A minibinder for phosphoribosyl-AMP cyclohydrolase

The binder covered a largely helical surface on phosphoribosyl-AMP cyclohydrolase from Actinomycetes. The patch comprised an acidic stretch near the N-terminus, the threonine-rich end of a helix, the loop after it and part of a strand. All structures described here were models, and every gain, loss or neutral effect was estimated by computation, not measured.

Target sequence: MPGTPRPSSLDPEIAARLKRSADGLLPAIAQQFDTGEVLMLGWMDDEALHRTLTTGRCTYWSRSRGEYWVKGDTSGHVQHVRSVALDCDADTLLVKVDQVGAACHTGDRTCFDADVLLKADGAAPRVAHDAAPRADEDAAPRAQHGAGSAATAADQ

Starting binder, 88 residues: GYYLKYLLKVFKSYEEAKKEFRKELRKLAKEFGVKFENEEEALEEFMKEFFKDLEEYGKKGYLDEDYNIYMLMNYHMRKLLRKKKKQQ

Structure prediction before any mutation:
């Protein structure tokens, strides 16, 4: 039944914080715990999250099949859970995993490898220090040197 | 039962496991800012839920050589502490 939550044993204090889509799901980003590569995005309801948190195996809800699935049960490409976090708005999960083999059913390591829409060559230039000047640190010097533009060469 | 085998993969005995649980619960309680009225009752409350799930997952075949028992421990300790924090 649309709009009826599926049953779950998820900690009520966690459940109360979740900002779910209309179909009771949150996106879950799987990220390799040591390299930081983003592997895939899946969907979890409360019970999928509960199973992920308690079994150590990433468990997703399949919208197309209407069932739970444990990543790697068929392929052997298991996602061993290392940590789970909510984002600041509590509407997205980050699941750091130790991914065995390829995460994508295509055989690619990640689901984002095969269809790159844009890739810039080389690193983009950055303004020095990658940060807006910090007020305390960057109080303008009183130096009489006049110069000097802070503009970093944007190009390489 | 199923849970004893996996418990003993990590700890030498039930008594050693309980000592480690108490140590970790104290550590997390400090992080949460929780003070127990009765620490032993809190420990037993945690253990009841922890072992219930461990037995259930053993029956379901989830407890294999790659299962991380510390994850289940952490989940239930945090659940207990969230409950206690709310009561403070």
């Amino acid at each position: 039944m649309p709009g009826t939550p599926r049953p779950s044993s998820l900690d009520p204090e966690i459940a109360a914080r979740l900002k779910r889509s209309a179909d009771g799901l949150l996106p879950a980003i799987a990220q390799q715990f040591d390299t930081g590569e983003v592997l895939m995005l899946g969907w979890m309801d409360d019970e999928a999250l509960h199973r992920t948190l308690t079994t150590g195996r990433c468990t997703y809800w399949s919208r197309s099949r209407g069932e739970y699935w444990v990543k790697g049960d068929t392929s052997g490409h298991v996602q061993h859970v290392r940590s789970v976090a909510l984002d600041c708005d509590a509407d997205t999960l980050l699941v750091k995993v130790d991914q065995v083999g390829a995460a994508c059913h295509t055989g690619d390591r990640t689901c984002f490898d095969a269809d790159v829409l844009l890739k810039a060559d080389g690193a983009a230039p950055r303004v020095a220090h990658d940060a807006a000047p910090r007020a305390d640190e960057d109080a303008a010097p009183r130096a009489q040197h006049g110069a000097g533009s802070a503009a970093t060469a944007a190009d390489q | 039962g199923y849970y004893l085998k996996y418990l003993l993969k990590v700890f030498k005995s039930y008594e050693e496991a309980k000592k480690e649980f108490r140590k970790e619960l104290r550590k997390l309680a400090k992080e949460f800012g929780v003070k127990f009225e009765n620490e032993e009752e809190a420990l037993e409350e945690f253990m009841k839920e922890f072992f219930k799930d461990l037995e259930e997952y053993g029956k379901k075949g989830y407890l294999d050589e790659d299962y991380n028992i510390y994850m289940l421990m952490n989940y239930h300790m945090r659940k207990l502490l969230r409950k206690k924090k709310k009561q403070q």

In the starting model, helix 4 of the binder ran from target L53, T54 and V81 toward target D11, E13 and I14. Binder helix 3 and the following loop lay beside target T54 and T55. Each mutant carried one substitution in the binder and was compared with the incumbent, the best design up to that point.

1. D66→S left predicted binding essentially unchanged. In the loop before helix 4, the aspartate had only grazed target H80, and serine made similarly faint contact with target R57 and H80. The acid apparently contributed little in this design, and the starting sequence remained the incumbent.

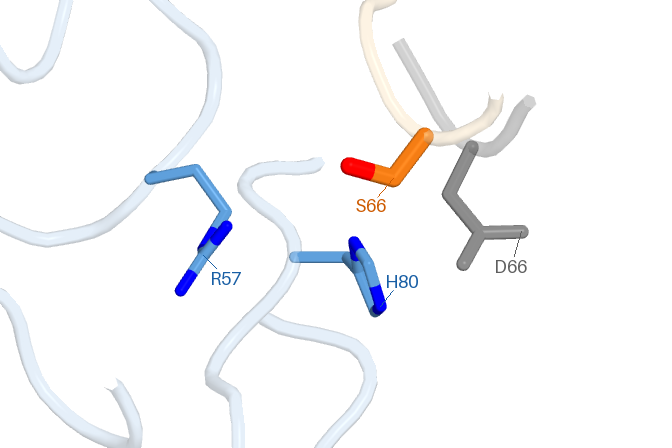
D66→S near target R57 and H80, with the old side chain gray, the new one orange and target residues blue. These views use one predicted model apiece and draw its polar contacts as dashes; a bond that most other predictions lack is treated as absent in the text.

2. K79→N was computed to be unfavorable. This helix 4 lysine had rested against target D11, whereas the mutant could not be placed reliably on the target. Asparagine is shorter and neutral, so it plausibly lost both the reach and the charge that suited an acidic neighbor. Lysine stayed.

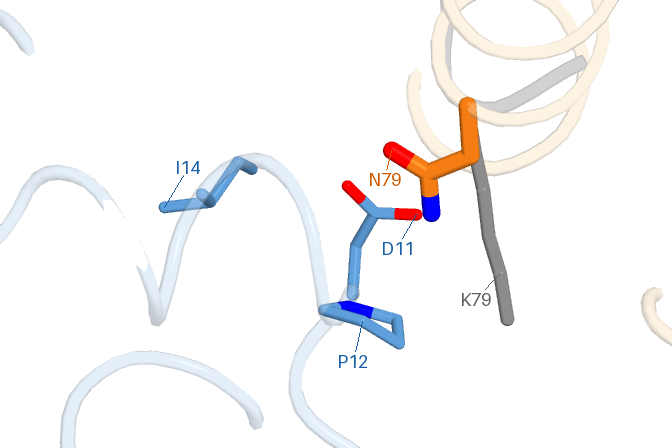
K79→N with target D11, P12 and I14.

3. With K86→Y, the binder was predicted to bind worse. Near the end of helix 4, K86 had lain along target E13 and formed a salt bridge with it. The mutant's position on the target was uncertain, but a bulky, neutral ring may have been a poor partner for that carboxylate. The substitution was dropped.

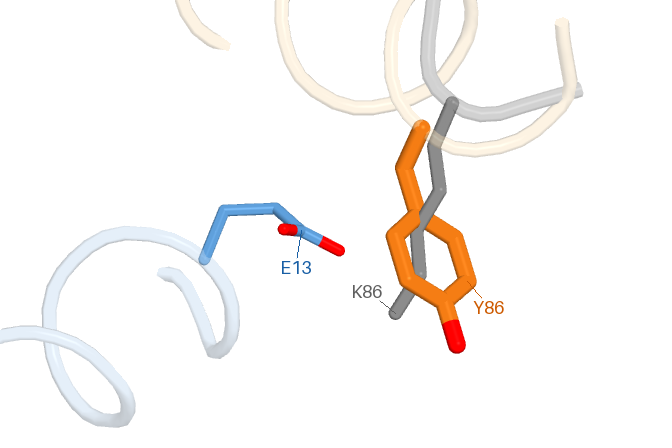
K86→Y beside target E13.

4. Y75→Q brought a large predicted loss and was rejected. From the middle of helix 4, the tyrosine had hydrogen-bonded to the backbone of target D11 while nestling against D11, H50, L53 and T54, linking separate segments of the target. No dependable model of the mutant complex emerged. Glutamine can form hydrogen bonds, but it probably could not replace the ring's broad surface and reach.

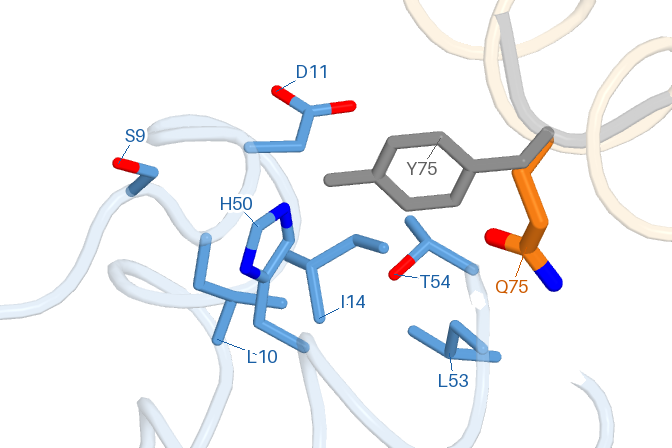
Y75→Q laid onto the earlier design's pose, with target residues including D11, H50, L53 and T54.

5. Predicted binding was reduced by Y67→K. This loop tyrosine had leaned on target T55 and donated a hydrogen bond to the backbone of target T54. The lysine mutant had no well-defined placement, so any explanation was tentative: a flexible, charged chain may have covered the threonine less well than a flat ring. The incumbent was kept.

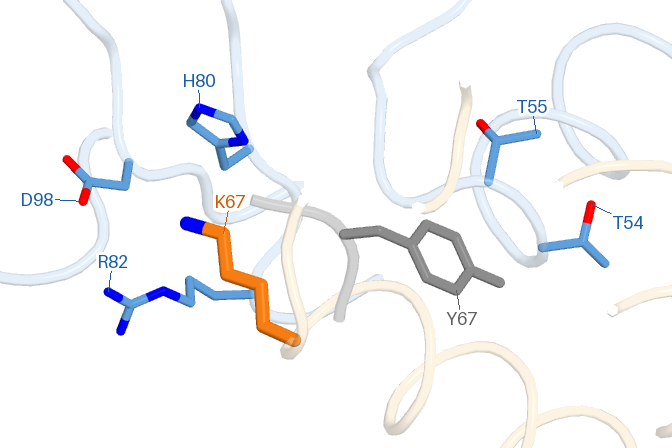
Y67→K superimposed on the earlier design's pose, with target residues including T54, T55 and H80.

6. The Y75→L mutant was predicted to bind much worse. Leucine preserved hydrophobic character, but it lacked the length of tyrosine and the hydroxyl that had reached the target D11 backbone. Again the binding arrangement was unresolved. Taken with glutamine, this suggested that neither polarity nor hydrophobicity alone was enough, and Y75 was retained.

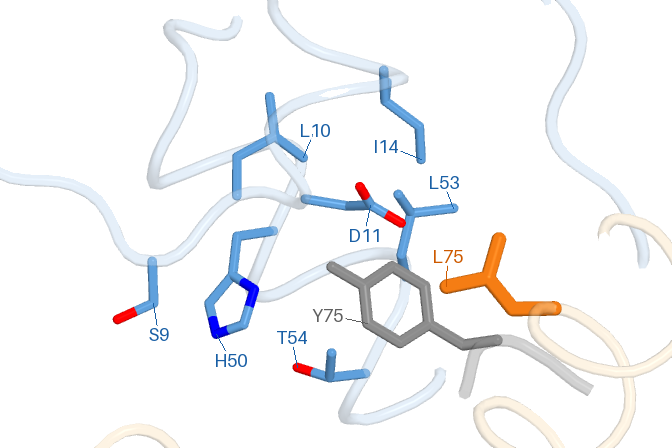
Y75→L among target residues including D11, H50, L53 and T54.

7. Y67→L gave a predicted loss. Leucine only brushed target T54 and T55, and the hydrogen bond to the T54 backbone disappeared. Elsewhere, binder D66 gained a salt bridge with target R57 and binder Y75 a hydrogen bond to target H50, but these did not compensate. A branched side chain seemed to fit against T55 less well than a ring, and the starting design still stood.

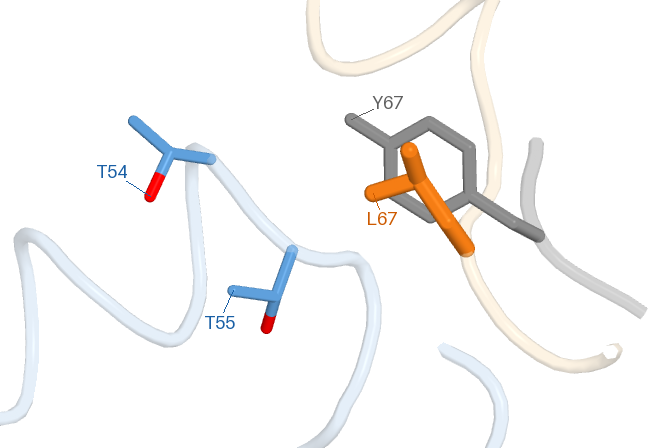
Y67→L next to target T54 and T55.

8. K79→Y was computed to be strongly unfavorable. The lysine that had touched target D11 became a rigid aromatic residue, and the complex could no longer be modelled with confidence. Since a shorter neutral residue had also lost ground, bulk was unlikely to be the whole explanation, and the missing positive charge was a likely common factor. The mutant was set aside.

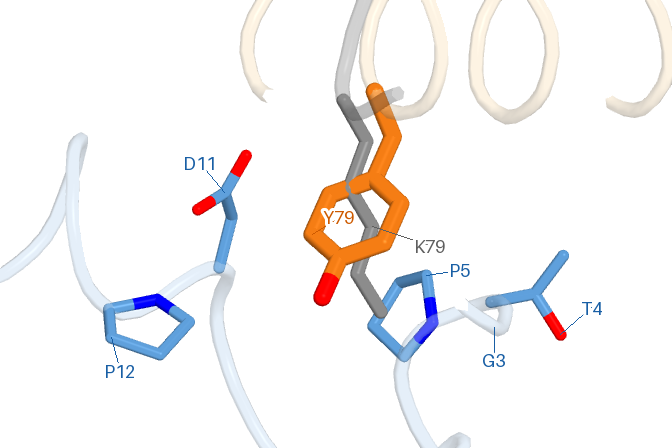
K79→Y with target G3, T4, P5, D11 and P12.

9. After K86→N, predicted binding was about the same. Asparagine exchanged the lysine's salt bridge and side-by-side contact with target E13 for a hydrogen bond to that residue. Binder Y57 also gained a hydrogen bond to target H50, and binder Y62 settled against target R51 and hydrogen-bonded to it. Position 86 thus appeared to tolerate a small polar partner for E13, although the distant gains may have masked a local cost. The incumbent kept its lysine.

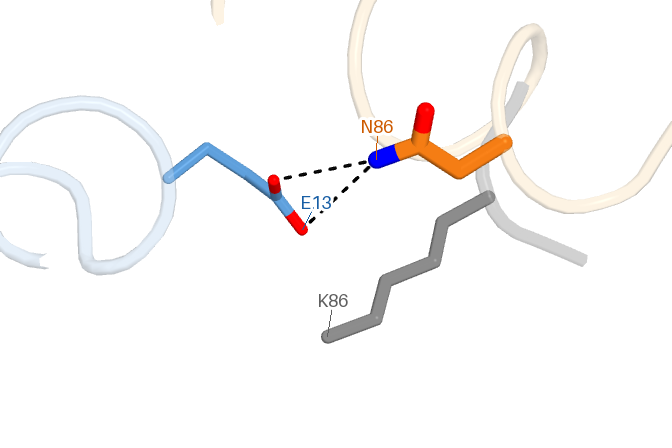
K86→N beside target E13.

10. F46→M was computed to be favorable. Neither phenylalanine nor methionine at this helix 3 position made persistent contact with the target, so the contacts did not explain the result. A more flexible side chain might have adjusted the binder's own packing. This mutant became the incumbent.

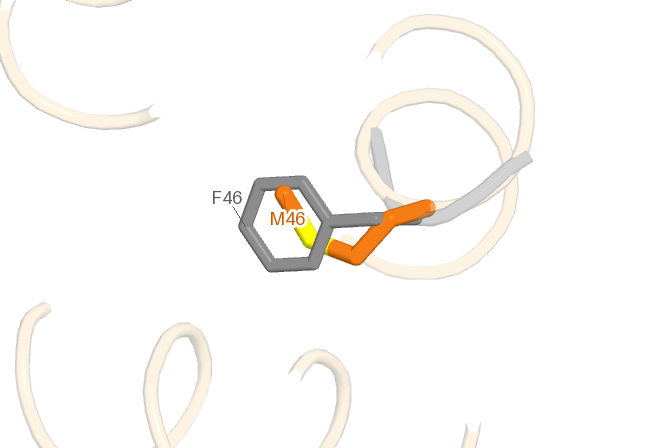
F46→M, with no target residue close enough to be drawn.

11. Y67→F improved predicted binding. In the incumbent, tyrosine had touched target T54 and T55 and hydrogen-bonded to the T54 backbone, while phenylalanine kept only the contact with T55. Alongside it, binder N68 gained a main-chain hydrogen bond with the backbone of T55, and binder D66 moved against target R57 in a salt bridge. Considering lysine and leucine too, the ring seemed to be what mattered, and removing its hydroxyl may have let the loop sit more closely. F67 was carried forward with M46.

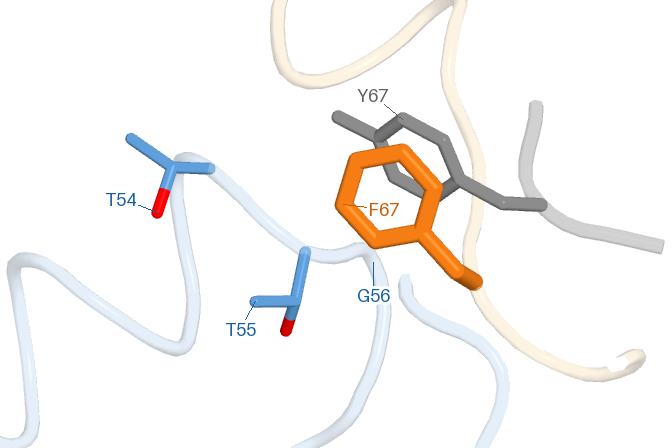
Y67→F with target T54, T55 and G56.

12. A predicted loss followed D64→K. This loop aspartate had formed a salt bridge with target R57, whereas lysine made only fleeting contact with target D73. Reversing the charge removed the ion pair and probably introduced repulsion from the arginine. D64 was retained.

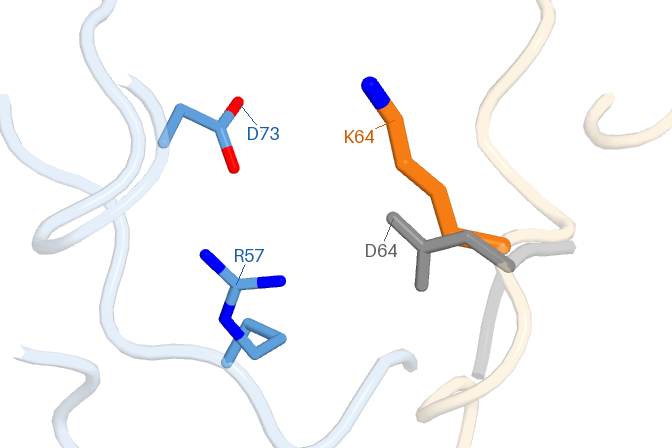
D64→K with target R57 and D73.

13. The D53→E mutant was predicted to bind better. From helix 3, aspartate had scarcely reached target H50, but glutamate formed a hydrogen bond to it. The extra methylene presumably brought the same carboxylate within range, and glutamate also tends to suit helices better. Although binder K86 lost its close packing with target E13, this mutant took over as incumbent.

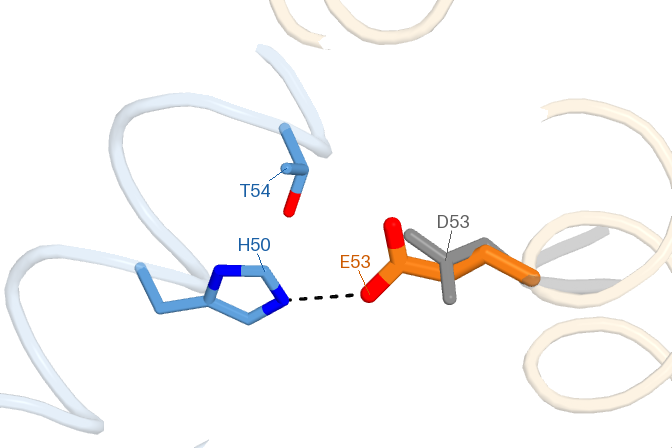
D53→E with target H50 and T54.

14. Y75→S reduced predicted binding. In this incumbent, tyrosine had hydrogen-bonded to target H50 and the D11 backbone while lying against H50, L53 and T54. Serine kept only marginal contact with L53 and T54. Binder M71 picked up contact with T54 and binder K86 regained its packing with target E13, without offsetting the loss. A hydroxyl apparently did little without a ring to fill the space and position it, so tyrosine stayed.

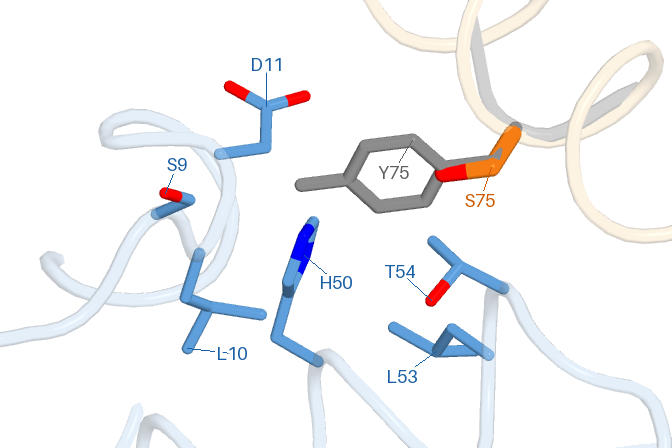
Y75→S among target residues including D11, H50, L53 and T54.

15. K79→E produced a large predicted loss. The lysine's contact with target D11 vanished, and glutamate only skimmed target R109, outside the original patch, suggesting that the binder had shifted. An acid facing D11 would be expected to repel it. This fitted the losses with asparagine and tyrosine, and the incumbent was unchanged.

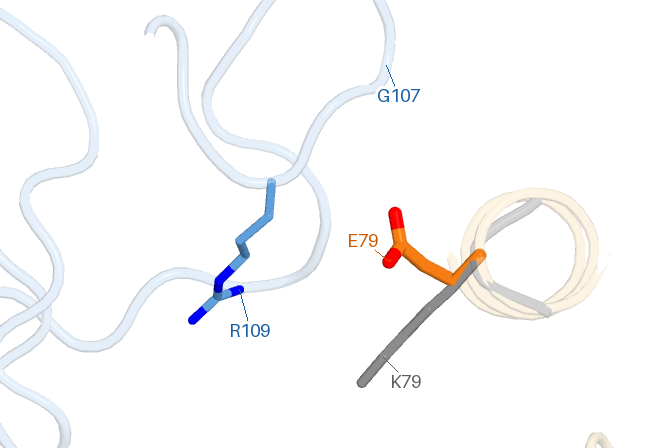
K79→E with target G107 and R109, with the old binder laid onto the new pose.

The best design was the incumbent from mutant 13, carrying F46→M, D53→E and Y67→F. It was predicted to bind far better than the starting design, and its interface was modelled with confidence.

Final sequence: GYYLKYLLKVFKSYEEAKKEFRKELRKLAKEFGVKFENEEEALEEMMKEFFKELEEYGKKGYLDEDFNIYMLMNYHMRKLLRKKKKQQ

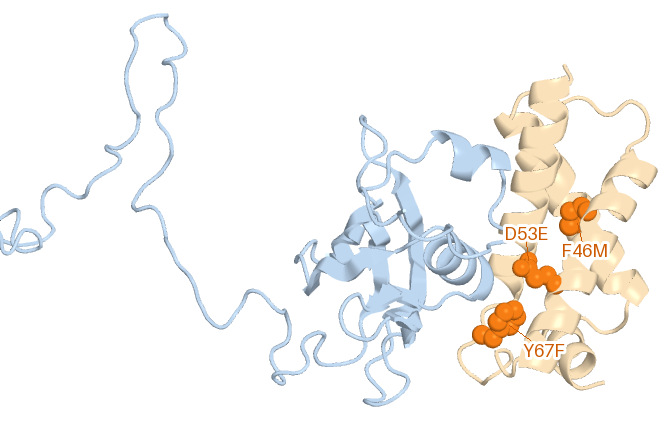
The final complex, with the target pale blue, the binder pale orange and side chains that differ from the start as orange spheres.

Against this target, the predictions favored an interface carried by helix 4. Binder position 75 called for tyrosine, with its ring against target H50, L53 and T54 and hydrogen bonds to H50 and the D11 backbone. Position 79 favored lysine beside target D11. Position 86 accepted lysine or asparagine opposite target E13. Binder R82 paired with target D11, and M71 and L72 supplied hydrophobic contact around target L53, T54 and V81, though these positions were never varied.

In the binder loop, the predictions favored phenylalanine at 67 against target T55 and an acid at 64 facing target R57. In helix 3, they preferred glutamate at 53, long enough to reach target H50, and methionine at 46, for reasons the contacts left open. Binder Y57 and Y62, also untested, hydrogen-bonded to target T54 and R51 respectively.

The choices to avoid, according to the predictions, were smaller, nonaromatic residues at 75, neutral or acidic replacements at 79, lysine or leucine at 67, a positive charge at 64 and tyrosine at 86.